We began with a nanobody of 125 residues, modelled with all three of its binding loops, the CDRs, gathered along one helix of a mycobacterial enzyme, 8-amino-7-oxononanoate synthase.

The target's sequence was: MNTTRGPDVIVPAAPRQRATGRPALVEHLRRLRENATLFASLAREAGIDARDSDANTIPCIVGSSITALRLSDALLRRGIYADPVLFPAVAEDQARLRFFVTSCHSFEQIRMMVNALAEELELLNGVRRALDLEPAGDEAGGLIHQPGADV

The starting nanobody was: EVQLVESGGGVVQPGGSLRLSCAASGFTYDNGAMYWYRQAAGIERELIAAITYSGYKVYVDSVKGRFTISRDNSENTMYLQMNSLRAEDTGLYYCARPNRPYGPSDDYSDEDYSWGQGTLVTVSS

The two are predicted to dock like this:
Amino acid sequence: MNTTRGPDVIVPAAPRQRATGRPALVEHLRRLRENATLFASLAREAGIDARDSDANTIPCIVGSSITALRLSDALLRRGIYADPVLFPAVAEDQARLRFFVTSCHSFEQIRMMVNALAEELELLNGVRRALDLEPAGDEAGGLIHQPGADV
Amino acid sequence: EVQLVESGGGVVQPGGSLRLSCAASGFTYDNGAMYWYRQAAGIERELIAAITYSGYKVYVDSVKGRFTISRDNSENTMYLQMNSLRAEDTGLYYCARPNRPYGPSDDYSDEDYSWGQGTLVTVSS
């Protein structure tokens, strides 16, 4: 149950909506949009295909459905919930993770979330190389030699 | 120009320990993950451990609890502390790291990684 939430997702308390509460609500929405923009900007700087925000979620295209599921599980082990969206809701090569941001997230929390995604993508790719390599063939023939040798 | 140099291999009895080092130099992309692979005779190279720039660590099950990966980012050096060594740990140990950041859709090849020459670990009674 607790593992289904993103990292410290805090839904802003919604006191009774009175005229005196409108500036606070506007400020929460402004901070939310700023944080969503920050998340997307940091993700793109890291080479991640972050798409336009949908309210408080930022979809990041990660590739195959298997990749999205493995990333979601890996991020959850770090305490970060990211909602996978898979085939047939999207095309098979367009699987994505939706990240939740709040108006209460700090810059460092957003940076931590993006860095974790970038690191897990890197690790998954490194692990997948080892798991996906075929035992024989021209591609595997160079595994025990130094990369970058000319000829 | 880019170099990865492993050291610390040797001959050890079962139950013994070794500490491997991998010094990296010449990389433009110096904040990527680093990897330890090993290769036993007649077997393809296998990933055994990885560490990210921020220090997050992953291991294959066969070494978890016995091996500890670490890195010193200021010295661009990675380590592998190997405890409770077994005969099946015998092999050539390589370090590797990517030459550039990866995107999720990149095709991998050996040219996208730099590899060391390897350091030999022999566990024999």
């Amino acid at each position: 149950m607790n593992t289904t939430r993103g990292p410290d997702v805090i839904v802003p308390a919604a006191p009774r909506q009175r005229a005196t509460g409108r500036p606070a609500l506007v400020e929460h929405l402004r901070r939310l949009r700023e944080n969503a923009t920050l998340f997307a900007s940091l993700a793109r700087e890291a080479g991640i295909d972050a798409r336009d925000s949908d309210a408080n979620t930022i979809p990041c295209i990660v590739g195959s459905s298997i990749t999205a599921l493995r990333l979601s599980d890996a991020l959850l082990r770090r305490g970060i919930y990211a909602d996978p969206v898979l085939f047939p809701a999207v095309a098979e090569d367009q699987a994505r993770l939706r990240f939740f941001v709040t108006s209460c997230h700090s810059f460092e929390q957003i940076r931590m979330m993006v860095n974790a995604l970038a690191e897990e993508l890197e690790l998954l790719n490194g692990v997948r190389r080892a798991l996906d390599l075929e035992p024989a063939g021209d591609e595997a023939g160079g595994l025990i030699h130094q990369p970058g040798a000319d000829v | 120009e880019v170099q990865l140099v492993e050291s610390g291999g040797g001959v050890v009895q079962p139950g013994g320990s070794l500490r491997l080092s991998c010094a990296a130099s010449g990389f433009t992309y110096d904040n990527g993950a680093m990897y330890w692979y090993r290769q036993a005779a007649g077997i393809e190279r296998e990933l055994i451990a990885a560490i990210t720039y921020s220090g997050y660590k992953v291991y294959v099950d066969s070494v978890k609890g016995r091996f500890t990966i670490s890195r010193d980012n200021s010295e661009n050096t990675m380590y592998l502390q190997m405890n409770s060594l077994r005969a099946e740990d015998t092999g050539l140990y390589y370090c590797a790291r990517p030459n550039r950041p990866y995107g999720p859709s990149d095709d991998y090849s050996d040219e996208d990684y730099s590899w060391g020459q390897g350091t030999l670990v022999t566990v024999s009674s």

Every structure and every change in binding that I describe was predicted, and none was measured. Numbering runs straight along each chain, with no antibody scheme.

At one end of the site, the binder's T52 and S54 hydrogen-bonded to target E119, while its Y56 and V58 lay against target L123. In the middle, binder A33 and Y35 held target E122. Farther along, the nanobody's framework residue L47 met target V127, and its Y108, S109, D110 and Y113 clustered around target R129, with D110 forming a salt bridge. Binder P104, in CDR3, reached over to target V62 and L121. A script chose the mutations, and each round was built on the running best and compared with it.

In round one, the A33Y/P104M/Y108Q/D110Y variant was predicted to perform worse against the target than the running best. It had no reliable pose, so we can reason only from the old contacts. The mutations removed the acid that paired with target R129, took away a ring lying against that arginine, and put a bulky tyrosine beside target E122. Any of these could have contributed.

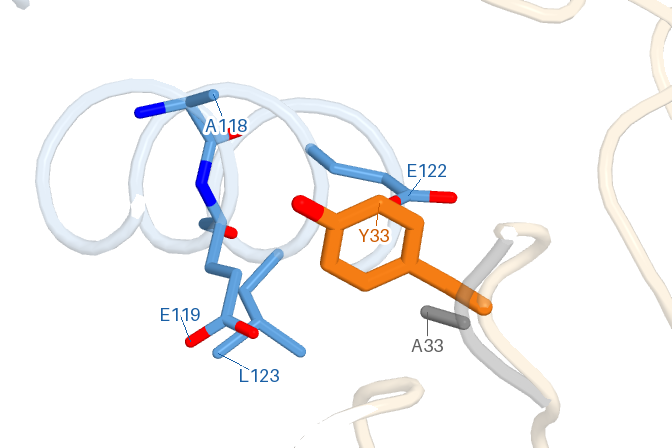
A33Y is overlaid on the earlier pose near target E119, E122 and L123, with the old side chain gray, the new one orange and the target's residues blue. Dashes in these pictures mark polar contacts in a single prediction; the description keeps to bonds found in a majority of the models.

The binding prediction for round two, Y29N/Y53F/Y108D/S109D, was a loss. Acids beside target R129 might sound attractive, but one replaced the binder's Y108 ring, which had rested on target N125 and R129. The variant could not be placed with confidence, and the four effects could not be separated.

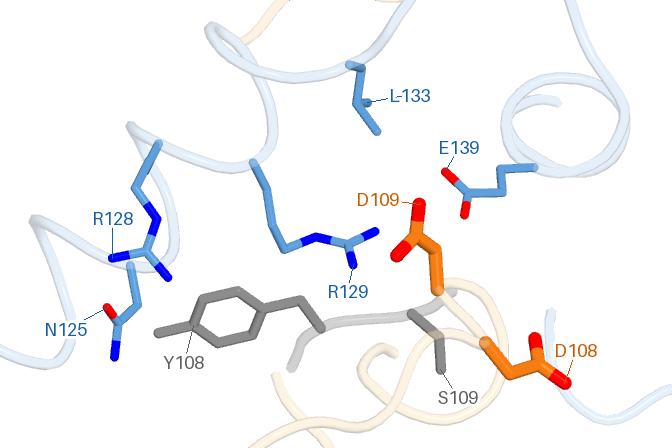
Y108D and S109D are laid onto the earlier pose beside target N125, R128 and R129.

Round three was P101A alone, and predicted binding went down. The proline had made no lasting contact with the target, and the variant's position was uncertain, so the contacts offered no explanation.

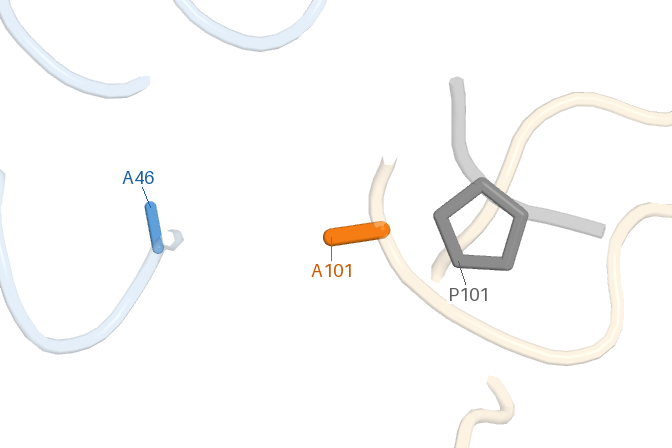
P101A is shown with target A46.

With T52Y/P104M/D110Q/Y113E, in round four, the computed strength of binding shrank. No dependable pose emerged. Binder T52 had fitted against target E119 and L123, where tyrosine may have been too large. Around target R129, the mutations removed the salt bridge and an aromatic neighbour.

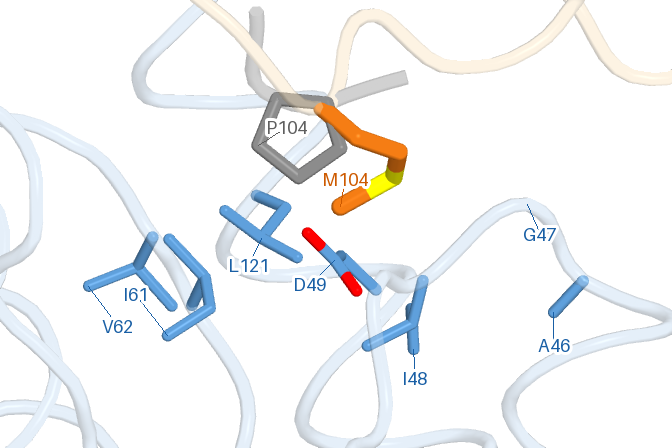
P104M appears among target G47, I61, V62 and L121.

In round five, the D106R variant also fared worse in the prediction. The aspartate had no stable partner on the target, and the variant gave no trustworthy pose, which left the cause open. The starting design was still the running best.

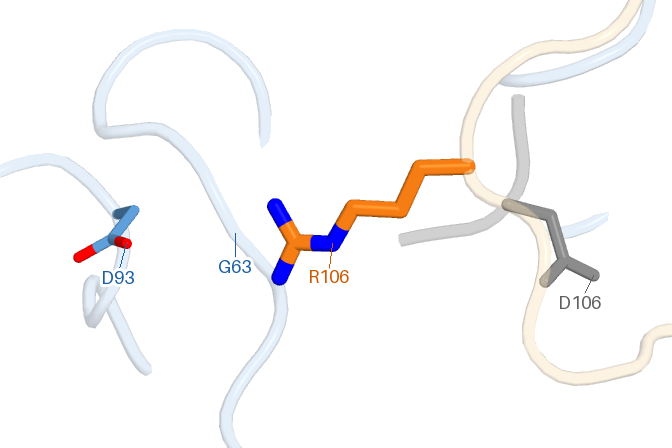
D106R is superimposed on the earlier pose near target G63 and D93.

For round six, A33V/K57Y/S105N/D106R, the prediction was a gain, and this became the running best. Binder V33 still lay against target E122, though without alanine's backbone hydrogen bond. Binder R106 grazed target N125, while Y57 and N105 found no steady partners. The whole nanobody shifted: its Y37 gained a hydrogen bond to target R129, its Y102 met target A118, and its Y108 left target N125.

Notice that D106R had just lost on its own. The benefit may have come from the new seating, but we cannot assign it to any one mutation.

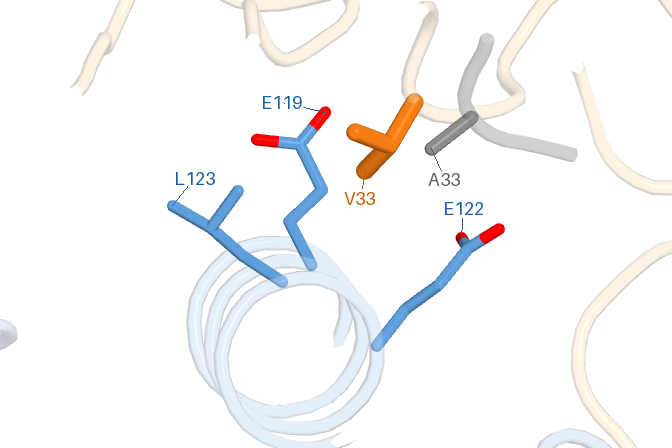
A33V is shown beside target E119, E122 and L123.

Round seven tried V33Y, and predicted binding fell sharply. Valine had sat directly against target E122, and with tyrosine there was no convincing pose. The likely reading is that a position so close to the helix had room for a small side chain but not for an aromatic ring.

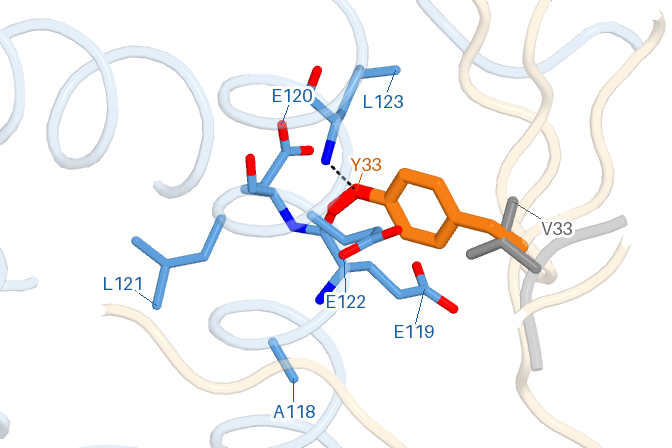
V33Y faces the target stretch from A118 to L123.

With T52Q, in round eight, the expected strength of binding dropped a long way. Threonine had done two jobs, hydrogen-bonding to target E119 and nestling against E119 and L123. Glutamine can also donate hydrogen bonds, but it is longer and more flexible, and probably could not reproduce that compact fit. Its placement remained unresolved.

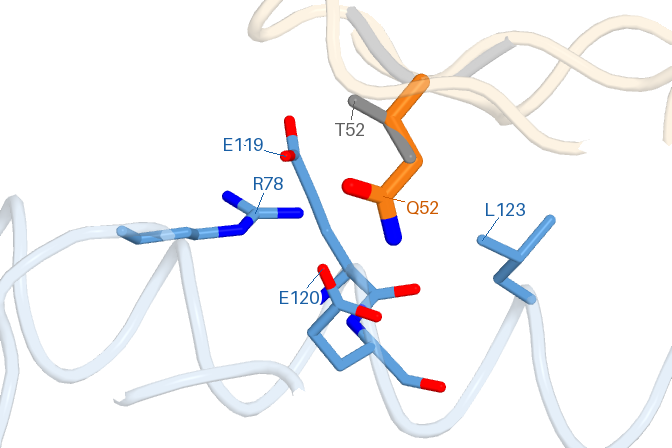
T52Q is overlaid on the earlier pose among target R78, E119, E120 and L123.

In round nine, the Y56E variant was predicted to perform far worse than the running best. The tyrosine had leaned on target R78, and the variant had no reliable pose. Although glutamate offered the opposite charge to that arginine, the broad ring apparently mattered more. The target's nearby E120 may also have made another acid unwelcome.

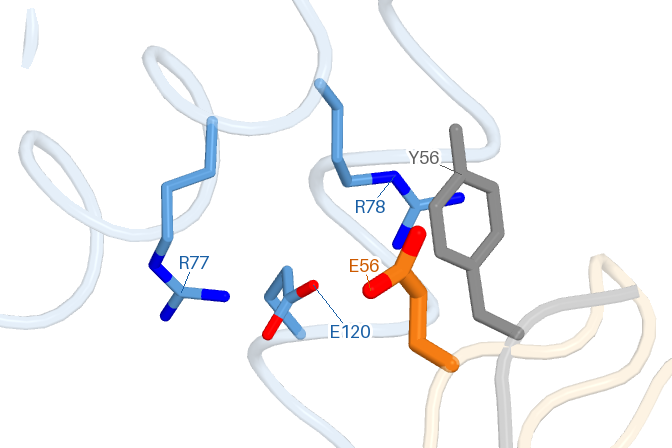
Y56E is shown with target R77, R78 and E120.

The computed verdict on round ten, D30S/P101A/Y102L/P104S, was a large gain, and all four mutations were carried forward. Binder P104 had only brushed target G47. Serine there formed a backbone-to-backbone hydrogen bond with G47, bonded to the backbone of target D49 and I61, and sat against target L121. Proline has neither a backbone NH nor a hydroxyl, so serine plausibly suited this patch of exposed backbone much better.

Meanwhile, binder A101 settled on target A46, although P101A alone had lost in the starting design. Binder L102 gave up the tyrosine's hydrogen bond to target E122 and most of its packing, and S30 made no steady contact. The pose moved again, bringing binder V33 onto target L123, L47 onto target L131, and Y108 onto target E122. The serine makes a tempting explanation, but it was never tested alone.

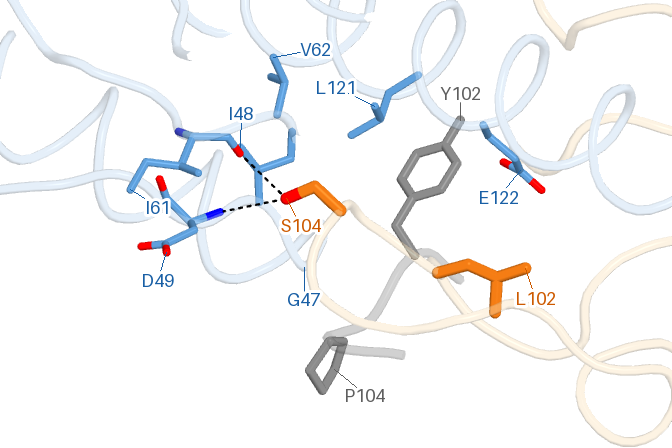
Y102L and P104S appear with target G47, D49, I61, L121 and E122.

Round eleven was E111D, and predicted binding stayed about level. Neither acid engaged the target steadily, which fitted the indifference to a shorter side chain. The mutation was not kept.

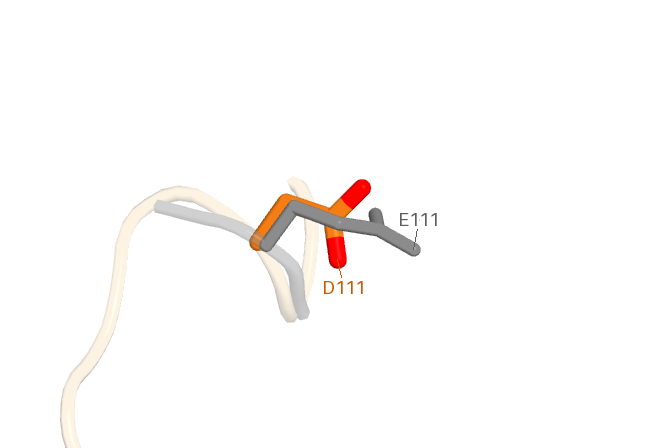
E111D is shown with no target residue close enough to draw.

With G32N, in round twelve, modelled binding weakened. Both residues only skimmed target E122, so the contacts did not account for it. Glycine may have allowed CDR1 a shape that asparagine made less comfortable.

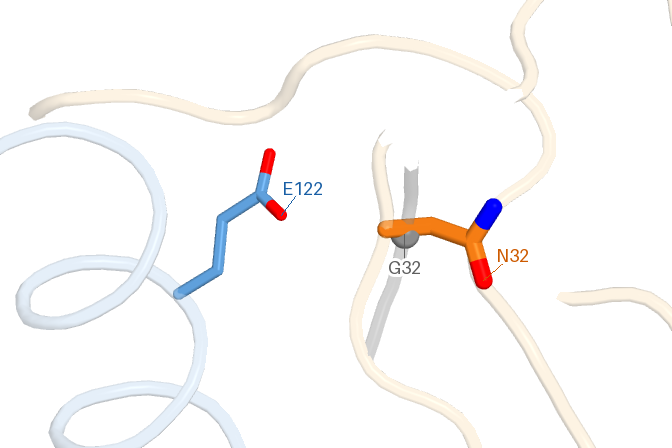
G32N is shown next to target E122.

In round thirteen, the S54N/Y56Q/P98Y/S109Q variant did far worse than the running best in the prediction, and could not be confidently positioned. Binder S54 had bonded to target E119 through both backbone and side chain, and Y56 had rested on target R78. Binder P98 and S109 had made only glancing contacts. Losing the ring echoed round nine, though any of the other mutations could have added to the damage.

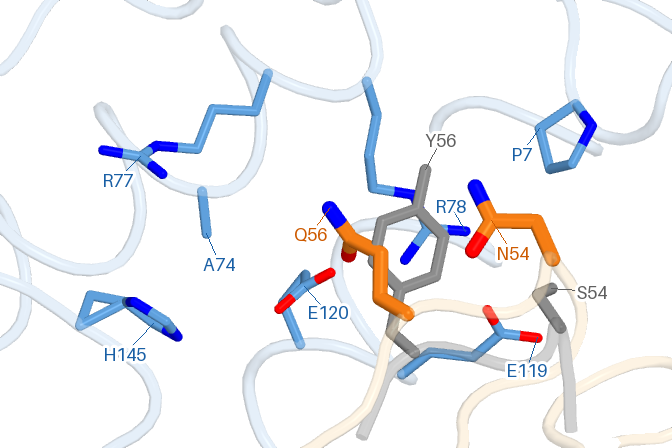
Y56Q and S54N appear near target R77, R78, E119 and E120.

For round fourteen, Y29F/Y57K/N105I/Y108D, the prediction was a large loss. No credible pose came out. Phenylalanine lacked the hydroxyl with which binder Y29 had been bonding to target E122, and aspartate lacked the ring that binder Y108 had spread across target E122, N125, G126 and R129. The other two positions had touched the target only lightly.

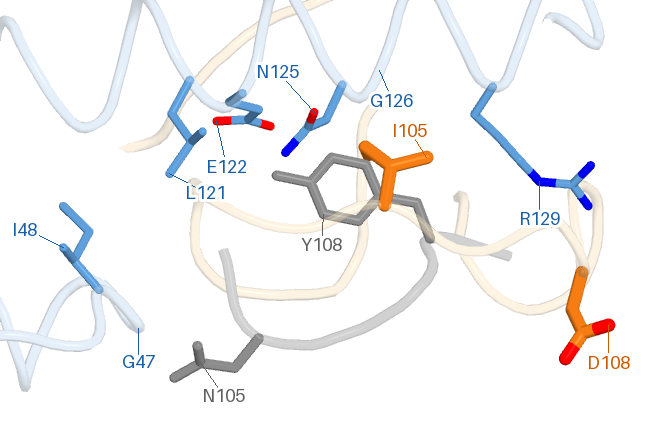
Y108D and N105I are laid onto the earlier pose near target G47, E122, N125 and R129.

Round fifteen took Y108D by itself, and the predicted direction was downward. The backbone hydrogen bond to target R129 survived, but the ring's packing along the helix disappeared. The pose shifted, and the binder also lost the contacts of L47 with target L131 and A101 with target A46, along with the backbone pairing of S104 with target G47. The tyrosine therefore seemed to brace distant parts of the interface. This loss was smaller than in round fourteen, suggesting that the other mutations there had a cost too.

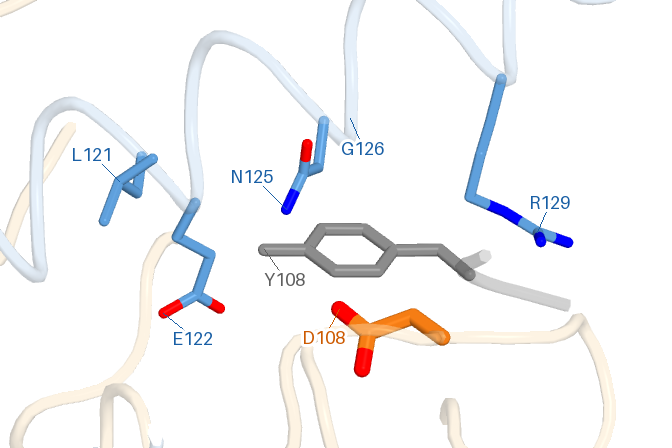
Y108D is shown against target E122, N125, G126 and R129.

With Y29F/Y57K/N105L/Y108D, in round sixteen, computed binding weakened greatly, again without a dependable pose. This differed from round fourteen only in having leucine for isoleucine at binder position 105. The same hydroxyl and ring were missing, and a differently shaped hydrophobic side chain did not compensate.

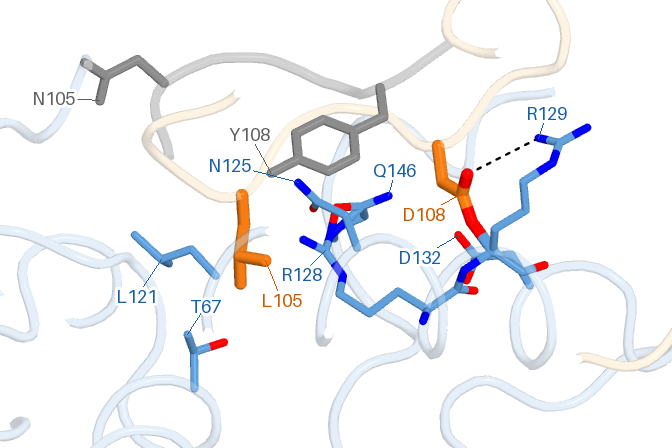
Y108D and N105L appear with target L121, N125, R128 and R129.

In round seventeen, the D112N variant was predicted to perform better than the running best, and replaced it. Neither residue held a steady contact with the target. Elsewhere, however, the binder's backbone gained hydrogen bonds, from Y53 to target E119, from G103 to the backbone of target A46, and from N105 to the backbone of target G47. Removing a charge may have let CDR3 settle differently, but the contacts did not reveal how.

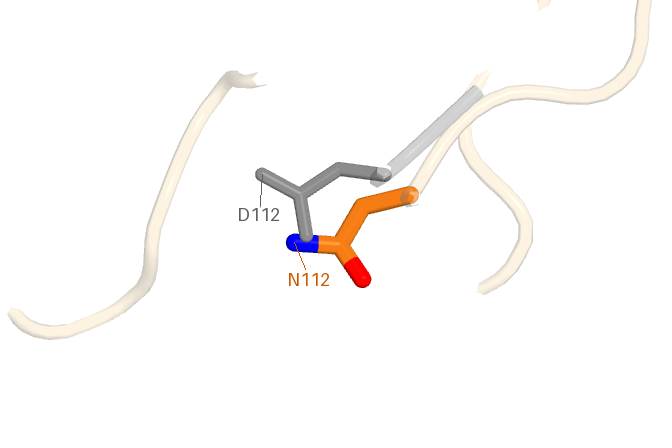
D112N is shown without target residues, as none lies close enough.

The binding prediction for round eighteen, Y57K/L102Y/S104P/N105S, was a large loss. All four mutations restored starting residues, and the pose became uncertain. Proline could not donate the hydrogen bonds that binder S104 could, and N105, which had lain against target G47 and D49, went with it. So did the light touch of binder Y57 along target I144 to A149. This supported a role for the CDR3 bonding network without isolating it.

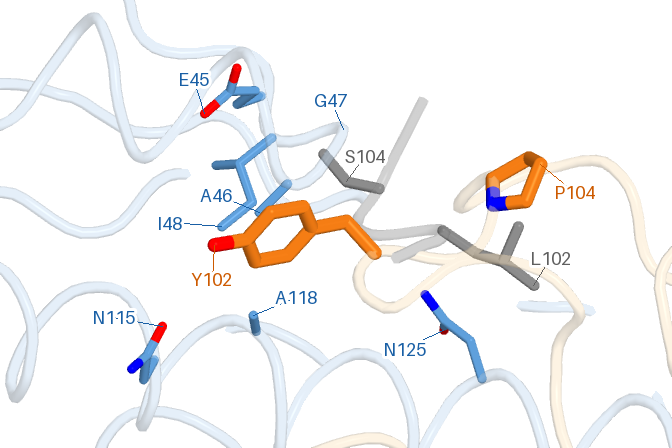
S104P and L102Y are overlaid on the earlier pose near target A46, G47, A118 and N125.

The best design overall was therefore the one from round seventeen, carrying D30S/A33V/K57Y/P101A/Y102L/P104S/S105N/D106R/D112N. It was predicted to bind far better than the start, and its interface was modelled with confidence.

Its sequence was: EVQLVESGGGVVQPGGSLRLSCAASGFTYSNGVMYWYRQAAGIERELIAAITYSGYYVYVDSVKGRFTISRDNSENTMYLQMNSLRAEDTGLYYCARPNRALGSNRDYSDENYSWGQGTLVTVSS

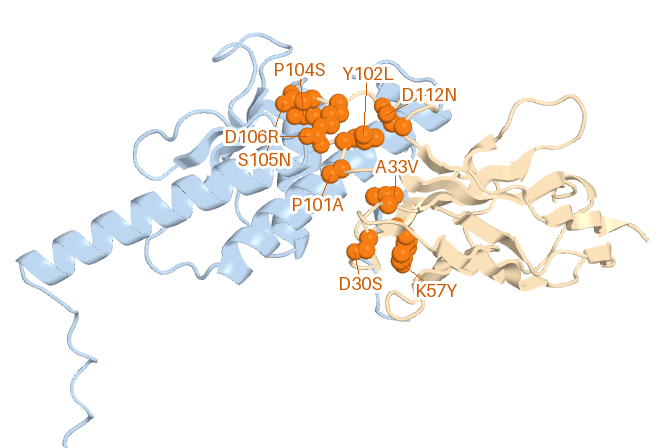
The whole final complex shows the target in pale blue and the binder in pale orange, with side chains that differ from the start as orange spheres.

So what did this target want from a binder? Along its helix from E119 to L131, the predictions favored compact residues at the closest points: hydroxyl side chains at binder positions 52 and 54 for target E119, and a small hydrophobic one at 33. Binder Y29 and Y35 hydrogen-bonded to target E122, while the hydrophobic L47 and V58 between them covered target L123, V127 and L131. At binder positions 56 and 108, beside target R78 and R129, tyrosine was favored over an acid.

Around target E45 to D49, the predictions favored a CDR3 able to bond to the target's backbone. The best design did this with G103, S104, N105 and R106, helped by a small A101 against target A46, although the mutations here were gained only in groups. A neutral asparagine at binder position 112 helped without any steady contact of its own.

The predictions argued against bulk at binder position 33, a longer side chain at 52, replacing G32 with asparagine, and trading either ring at 56 or 108 for a negative charge. Less directly, they argued against proline at 104. And since P101A and D106R each lost alone but belonged to later gains, they favored judging every mutation in the company of its neighbours.